User: The target is a SWIM zinc finger family protein from Halobacteria.

Target sequence: MSPSAHPIEQLEPTQRTLRRAQYEAFEFELVAQGILVRNASHANPEDHEYLVTIEDDLPHSCPCPADEHHRGACKHRVAVAIRTSVLEAARHAQRIRELQTSEVQATANPPSP

Starting minibinder sequence: NRLSKKDRFRLESLIREMDKISYEQFPKNIAEIVKILGKVFPDKVDEIANRVVKIANEPDPPSKKSREKLFRLIDEVDQ

Here is the predicted structure of the unmutated complex.
Amino acid sequence: MSPSAHPIEQLEPTQRTLRRAQYEAFEFELVAQGILVRNASHANPEDHEYLVTIEDDLPHSCPCPADEHHRGACKHRVAVAIRTSVLEAARHAQRIRELQTSEVQATANPPSP
Amino acid sequence: NRLSKKDRFRLESLIREMDKISYEQFPKNIAEIVKILGKVFPDKVDEIANRVVKIANEPDPPSKKSREKLFRLIDEVDQ
Repeated sequence: MSPSAHPIEQLEPTQRTLRRAQYEAFEFELVAQGILVRNASHANPEDHEYLVTIEDDLPHSCPCPADEHHRGACKHRVAVAIRTSVLEAARHAQRIRELQTSEVQATANPPSP
Repeated sequence: NRLSKKDRFRLESLIREMDKISYEQFPKNIAEIVKILGKVFPDKVDEIANRVVKIANEPDPPSKKSREKLFRLIDEVDQ
């Protein structure tokens, strides 16, 4: 059952995309820019690694060919959306990084006397 | 930076209850652990988030082994 936020409905996945997102062996690494998504179901997982970015609390973009060329979200964005612990952890890490960046910028430009 | 007694009790409660909560609540507990630890140790937030998510997505969570790994993570971060 999907999380209560229903982010999957906003992504408009096909049935095939949803099944692939659910059943393929995705691995996730949270980085400053978003979520690196690797597909261990492939023989060469490094050739299937894509950075999914988060905007407006959703997995907003992915550079894979399917996301660029087809209507609806690719399986990588859907895979993030249905795994609530991954999405929510990444959202919190992103917010914390943004707060740190704001504090650094404020101290780097102190007010004149 | 150190965990307050209040934050440590909250974290440990979230971990201890993981084998008793619904599948809908489980990812919310995971996210709250990342949120609390990341706020106290913001320079470690990427390490914390990755380790917590990896443990939460191991086969057969929320096993006793997975909960023990989370308790160890708290101690390692709070050094």

Advisor: Every structure and outcome here is predicted, and none is measured.

User: The first trial changes the binder's P to Q at position 42. Is this variant worse at binding than its parent, the starting design?

Advisor: Yes, it is predicted to be worse. P42 sits in a binder loop and rests against target Q100. With glutamine there, no reliable bound arrangement emerges, so the contacts cannot explain the loss. Proline stays.

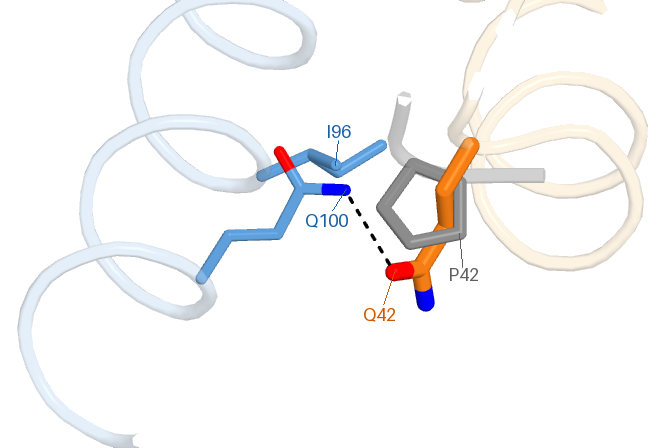
P to Q at position 42, with the old side chain gray, the new one orange, and target I96 and Q100 blue. In every panel, a dashed line is a polar contact in that particular model; the discussion ignores those that don't recur across predictions.

User: Tell me whether the variant with G to T at position 38 and K to N at position 39 gains or loses affinity.

Advisor: It gains predicted affinity. Both old residues, in binder helix 2, only graze target I96. T38 now hydrogen-bonds to target H92, while N39 lightly touches H92 and I96. Elsewhere, binder P42 trades packing for a backbone hydrogen bond to target Q100, and binder N57 meets target F28. The threonine's bond may help, but neither mutation is tested alone. This variant becomes the parent.

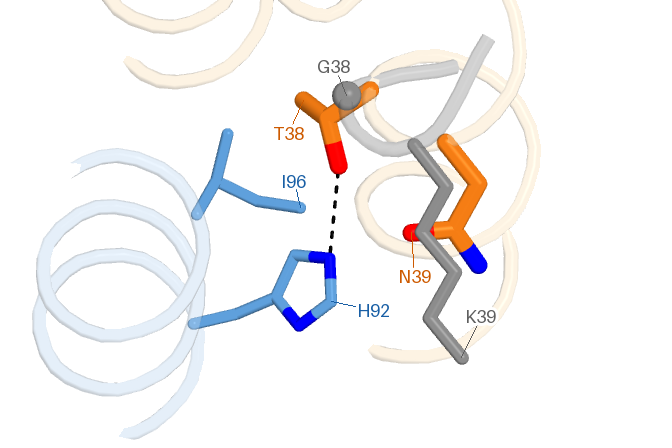
G to T at position 38 and K to N at position 39, beside target H92 and I96.

User: Which direction does binding move with P to V at position 27 and A to S at position 49?

Advisor: Sharply downward, in the prediction. P27 in binder helix 2 lies against target T84 and S85, and A49 in helix 3 brushes target L30 and A93. The variant cannot be placed with confidence, and either mutation could be responsible. Both are dropped.

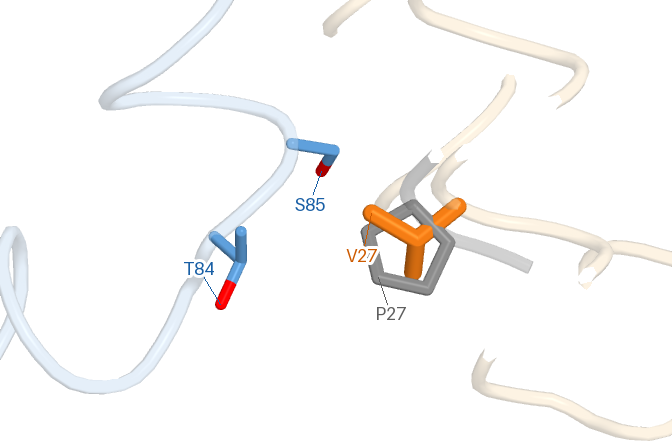
P to V at position 27, with target T84 and S85.

User: Relative to the parent, does V to Y at position 34 give a tighter or a looser binder?

Advisor: A much looser one, as modelled. V34 in binder helix 2 nestles against target A89. The tyrosine variant has no dependable pose, perhaps because its ring is too large for the space between the helices. Valine remains.

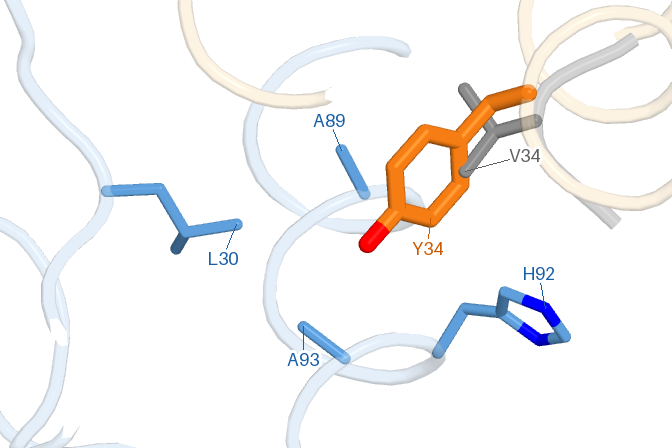
V to Y at position 34, among target L30, A89, H92 and A93.

User: Is A to S at position 49, with N to F at position 50, predicted to strengthen or weaken binding?

Advisor: It is predicted to weaken it greatly. Binder A49 makes only faint contact, but its neighbor N50 touches target L30 and hydrogen-bonds to its backbone. A phenylalanine side chain cannot make that bond, though the serine may also contribute to the loss. No trustworthy complex emerges, and the parent stands.

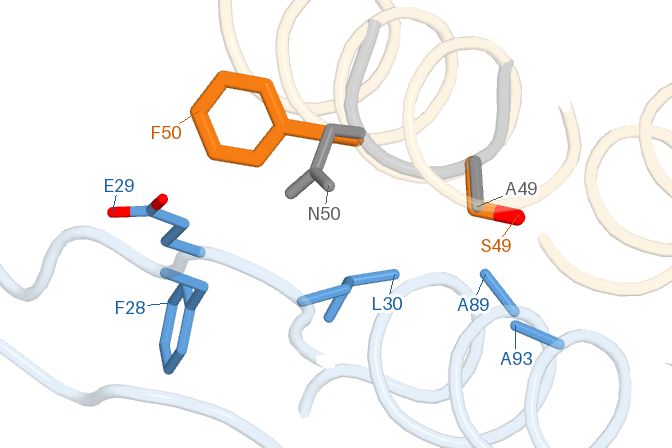
A to S at position 49 and N to F at position 50, overlaid on the parent's pose near target E29, L30 and A93.

User: With K to G at position 35, would the binder hold the target more firmly?

Advisor: No, it is expected to hold less firmly. K35 in binder helix 2 lies along target H92, which glycine hardly reaches. Losing that side chain probably costs packing, and glycine also tends to destabilize helices. Lysine is kept.

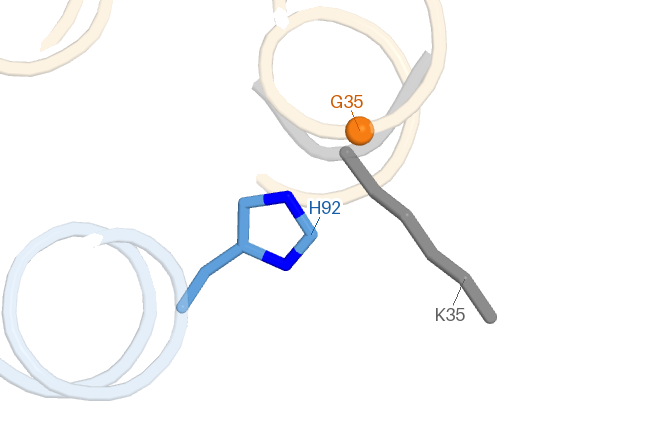
K to G at position 35, next to target H92.

User: Is the variant with V to L at position 53 worse at binding than the parent?

Advisor: No, it is predicted to be far better. V53 in binder helix 3 contacts target V86, whereas leucine reaches S85 and A89 as well. The longer aliphatic side chain seems to fill this space more completely. Further away, binder N39 gains a hydrogen bond to target H92, and binder P42 and D43 gain packing and a hydrogen bond, respectively, with target Q100. Binder N57 leaves target F28. L53 is carried forward.

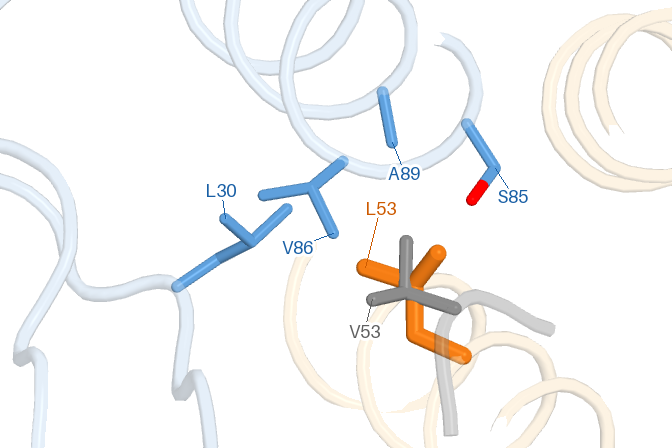
V to L at position 53, with target L30, S85, V86 and A89.

User: Tell me whether the binder gains or loses affinity with D to L at position 46.

Advisor: It gains computed affinity. D46 in binder helix 3 forms a salt bridge with target R97, while leucine instead settles against target L30 and V31. Covering those hydrophobic residues may be worth more than a charge pair that competes with water. Binder P42 loses its packing against target Q100, but L46 joins the parent.

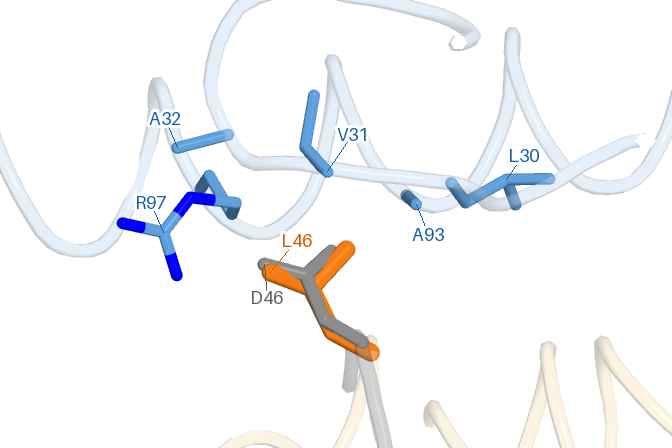
D to L at position 46, near target L30, V31 and R97.

User: Which direction does binding move with I to R at position 30 and V to F at position 45?

Advisor: Predicted binding moves steeply downward. I30 in binder helix 2 leans on target S85, and V45 in helix 3 on target A93 and I96. The variant finds no convincing placement. Burying arginine's charge could be costly, but the two effects cannot be separated. Neither mutation is kept.

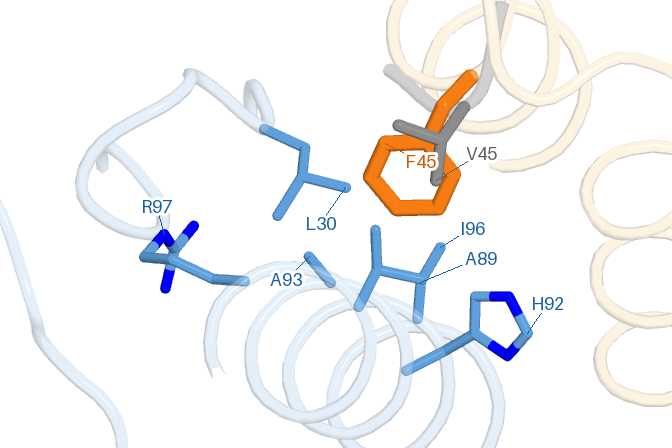
V to F at position 45, with target residues including A93, I96 and R97.

User: Does L to F at position 53 give a tighter or a looser binder than the parent?

Advisor: Far looser, by prediction. In the current parent, L53 touches target L30, S85, V86 and A89. Phenylalanine keeps all but L30, and binder V34 loses its contact with target A89. The rigid ring plausibly fits less well and disturbs nearby packing. Leucine stays.

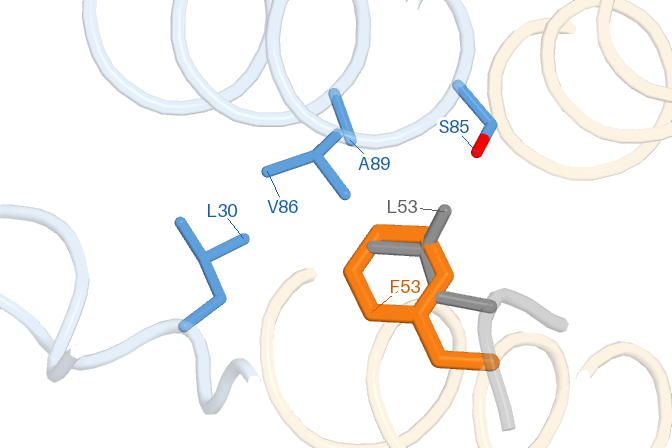
L to F at position 53, among target L30, S85, V86 and A89.

User: Is N to V at position 50 predicted to strengthen or weaken binding?

Advisor: It is predicted to weaken it severely. Valine lacks the amide through which binder N50 bonds to the backbone of target L30, and the variant's binding mode is uncertain. Since this mutation comes alone, it suggests that the bond is an important anchor. Asparagine is retained.

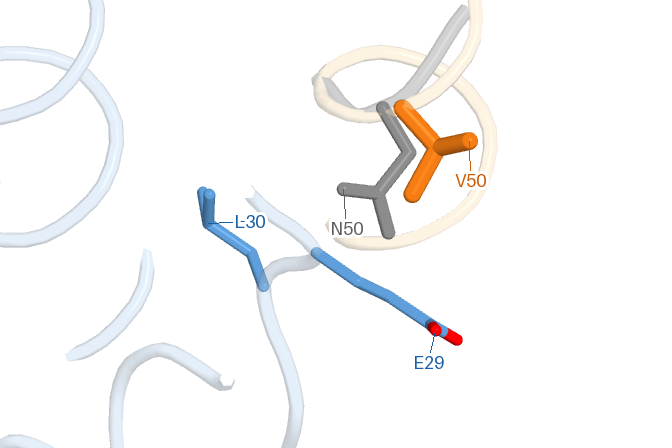
N to V at position 50, overlaid on the parent's pose beside target E29 and L30.

User: Would the current parent hold on more firmly with P to Q at position 42?

Advisor: No, about as firmly as before, as modelled. Binder Q42 keeps the backbone hydrogen bond to target Q100 and adds contact with target I96. The same mutation hurts the starting design, so the improved interface may be more forgiving of a loop change. The parent keeps proline.

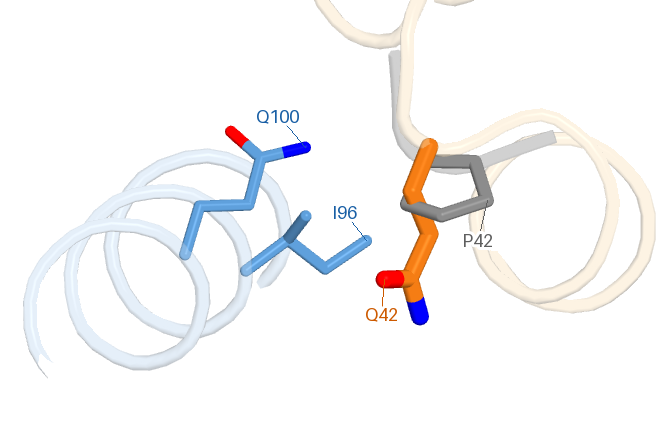
P to Q at position 42, with target I96 and Q100.

User: Is the variant with P to E at position 27 worse at binding than the parent?

Advisor: No, their predicted binding is comparable. Binder P27 rests on target T84 and S85. Glutamate still lies against T84 and hydrogen-bonds to the backbone of both, apparently an even trade of packing for polar contacts. The parent is unchanged.

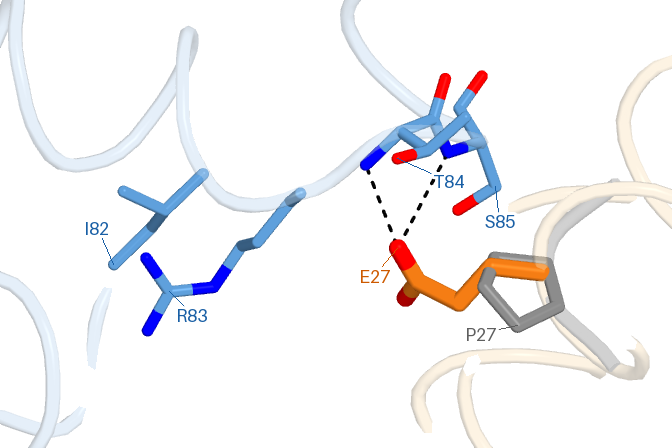
P to E at position 27, near target I82, R83, T84 and S85.

User: Tell me whether the variant with N to D at position 39 and D to E at position 43 gains or loses affinity.

Advisor: Neither; computed affinity is essentially unchanged. Binder D39 preserves asparagine's hydrogen bond to target H92. In the binder loop, E43 only skims target Q100, to which D43 bonds. That bond may be dispensable, although opposing effects could cancel. Neither mutation is adopted.

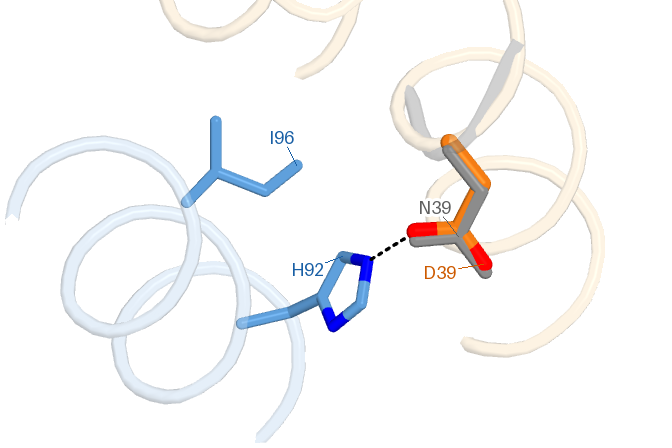
N to D at position 39, beside target H92 and I96.

User: Which direction does binding move with V to Y at position 45?

Advisor: Nowhere; predicted binding stays flat. Tyrosine meets target A93 and I96 as valine does, while binder L53 loses touch with target V86. There seems to be room for a ring here, which casts suspicion on R30 in the earlier pairing with F45, without proving it responsible. Valine stays.

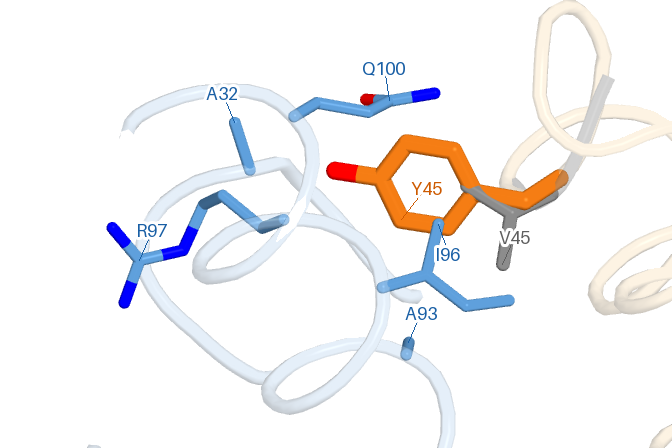
V to Y at position 45, with target A93, I96, R97 and Q100.

User: Do I to T at position 30 and L to E at position 53 together give a tighter or a looser binder?

Advisor: A far looser one is predicted. Binder I30 and L53 both press against target S85, with L53 also covering L30, V86 and A89. The variant has no reliable pose. A carboxylate probably suits that largely nonpolar patch poorly, though the smaller threonine may cost packing too. Both are discarded.

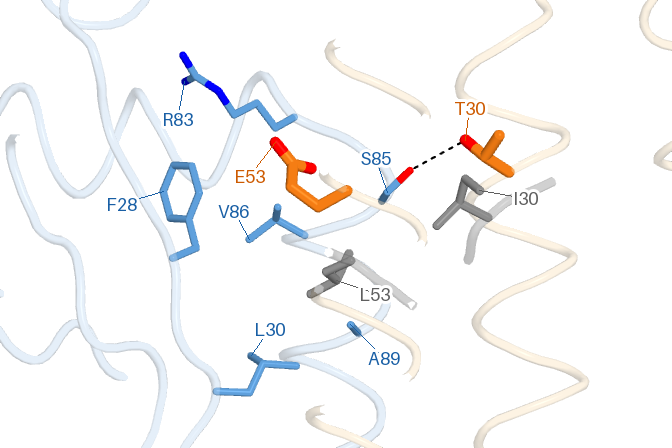
I to T at position 30 and L to E at position 53, near target L30, S85, V86 and A89.

User: Is A to L at position 49 predicted to strengthen or weaken binding?

Advisor: It is predicted to weaken it greatly. Binder A49 just brushes target L30, whereas leucine engages L30, H92 and A93. However, the binder shifts, so that its P27 loses target T84 and S85 and its I30 loses S85. Leucine appears to act as a wedge, gaining local contact at the expense of the overall fit. Alanine remains.

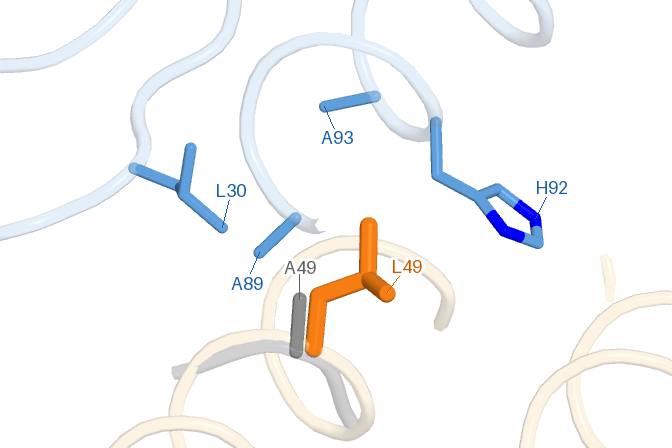
A to L at position 49, among target L30, A89, H92 and A93.

User: With N to S at position 39 and L to E at position 53, would the binder hold on more firmly?

Advisor: No, much less firmly, according to the prediction. Binder N39 bonds to target H92, and L53 fills the patch around target V86. The variant yields no credible complex. Glutamate at 53 is the likelier cause, since both pairs containing it fare badly, but it is not tested alone. The parent stands.

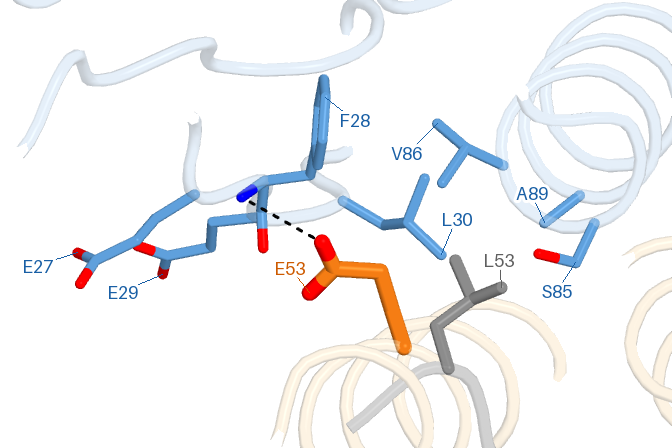
L to E at position 53, with target L30, S85, V86 and A89.

User: Is the variant with P to H at position 27 and L to Y at position 53 worse at binding than the parent?

Advisor: Yes, it is predicted to be far worse. It replaces the binder's proline against target T84 and S85 and its leucine against the nonpolar patch, and its placement is too uncertain to show new contacts. The phenylalanine result suggests that a ring fits poorly at 53, though histidine may contribute. Neither is kept.

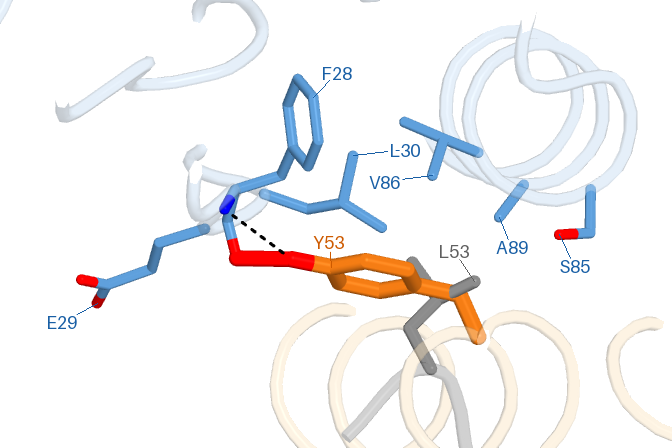
L to Y at position 53, near target L30, S85, V86 and A89.

User: Which design ranks best overall?

Advisor: The one carrying G to T at position 38, K to N at position 39, D to L at position 46 and V to L at position 53. It is predicted to bind far better than the start, with a confidently modelled interface.

Final sequence: NRLSKKDRFRLESLIREMDKISYEQFPKNIAEIVKILTNVFPDKVLEIANRVLKIANEPDPPSKKSREKLFRLIDEVDQ

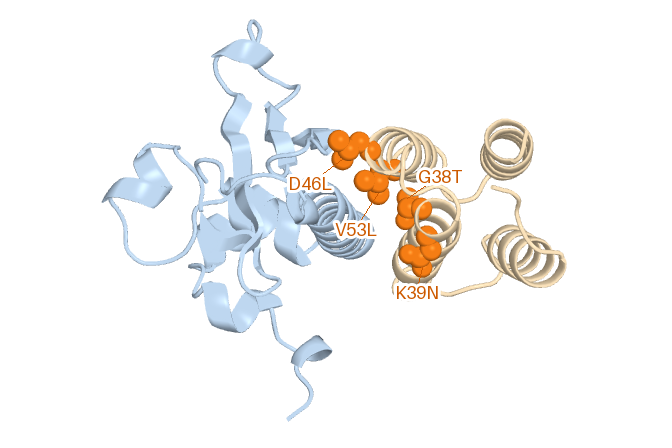
The whole final complex, with the target pale blue, the binder pale orange, and side chains that differ from the start as orange spheres.

User: What does this target want from a binder?

Advisor: The predictions favor closely fitted aliphatic side chains: leucine at binder position 53 against target L30, S85, V86 and A89, leucine at 46 against target L30 and V31, and compact valine at 34 and alanine at 49. They also favor asparagine at 50, bonding to the backbone of target L30, and lysine at 35 lying along target H92. Binder T38 and N39, favored as a pair, hydrogen-bond to that histidine, while binder I30 covers target S85.

Other binder positions look more tolerant: in the best design, E27, Q42, Y45, or D39 with E43 make little predicted difference. The predictions argue against rings at 34 or 53, bulk at 49, glycine at 35 and losing the amide at 50. On the weaker evidence of paired mutations, they also discourage charge at 30 or 53.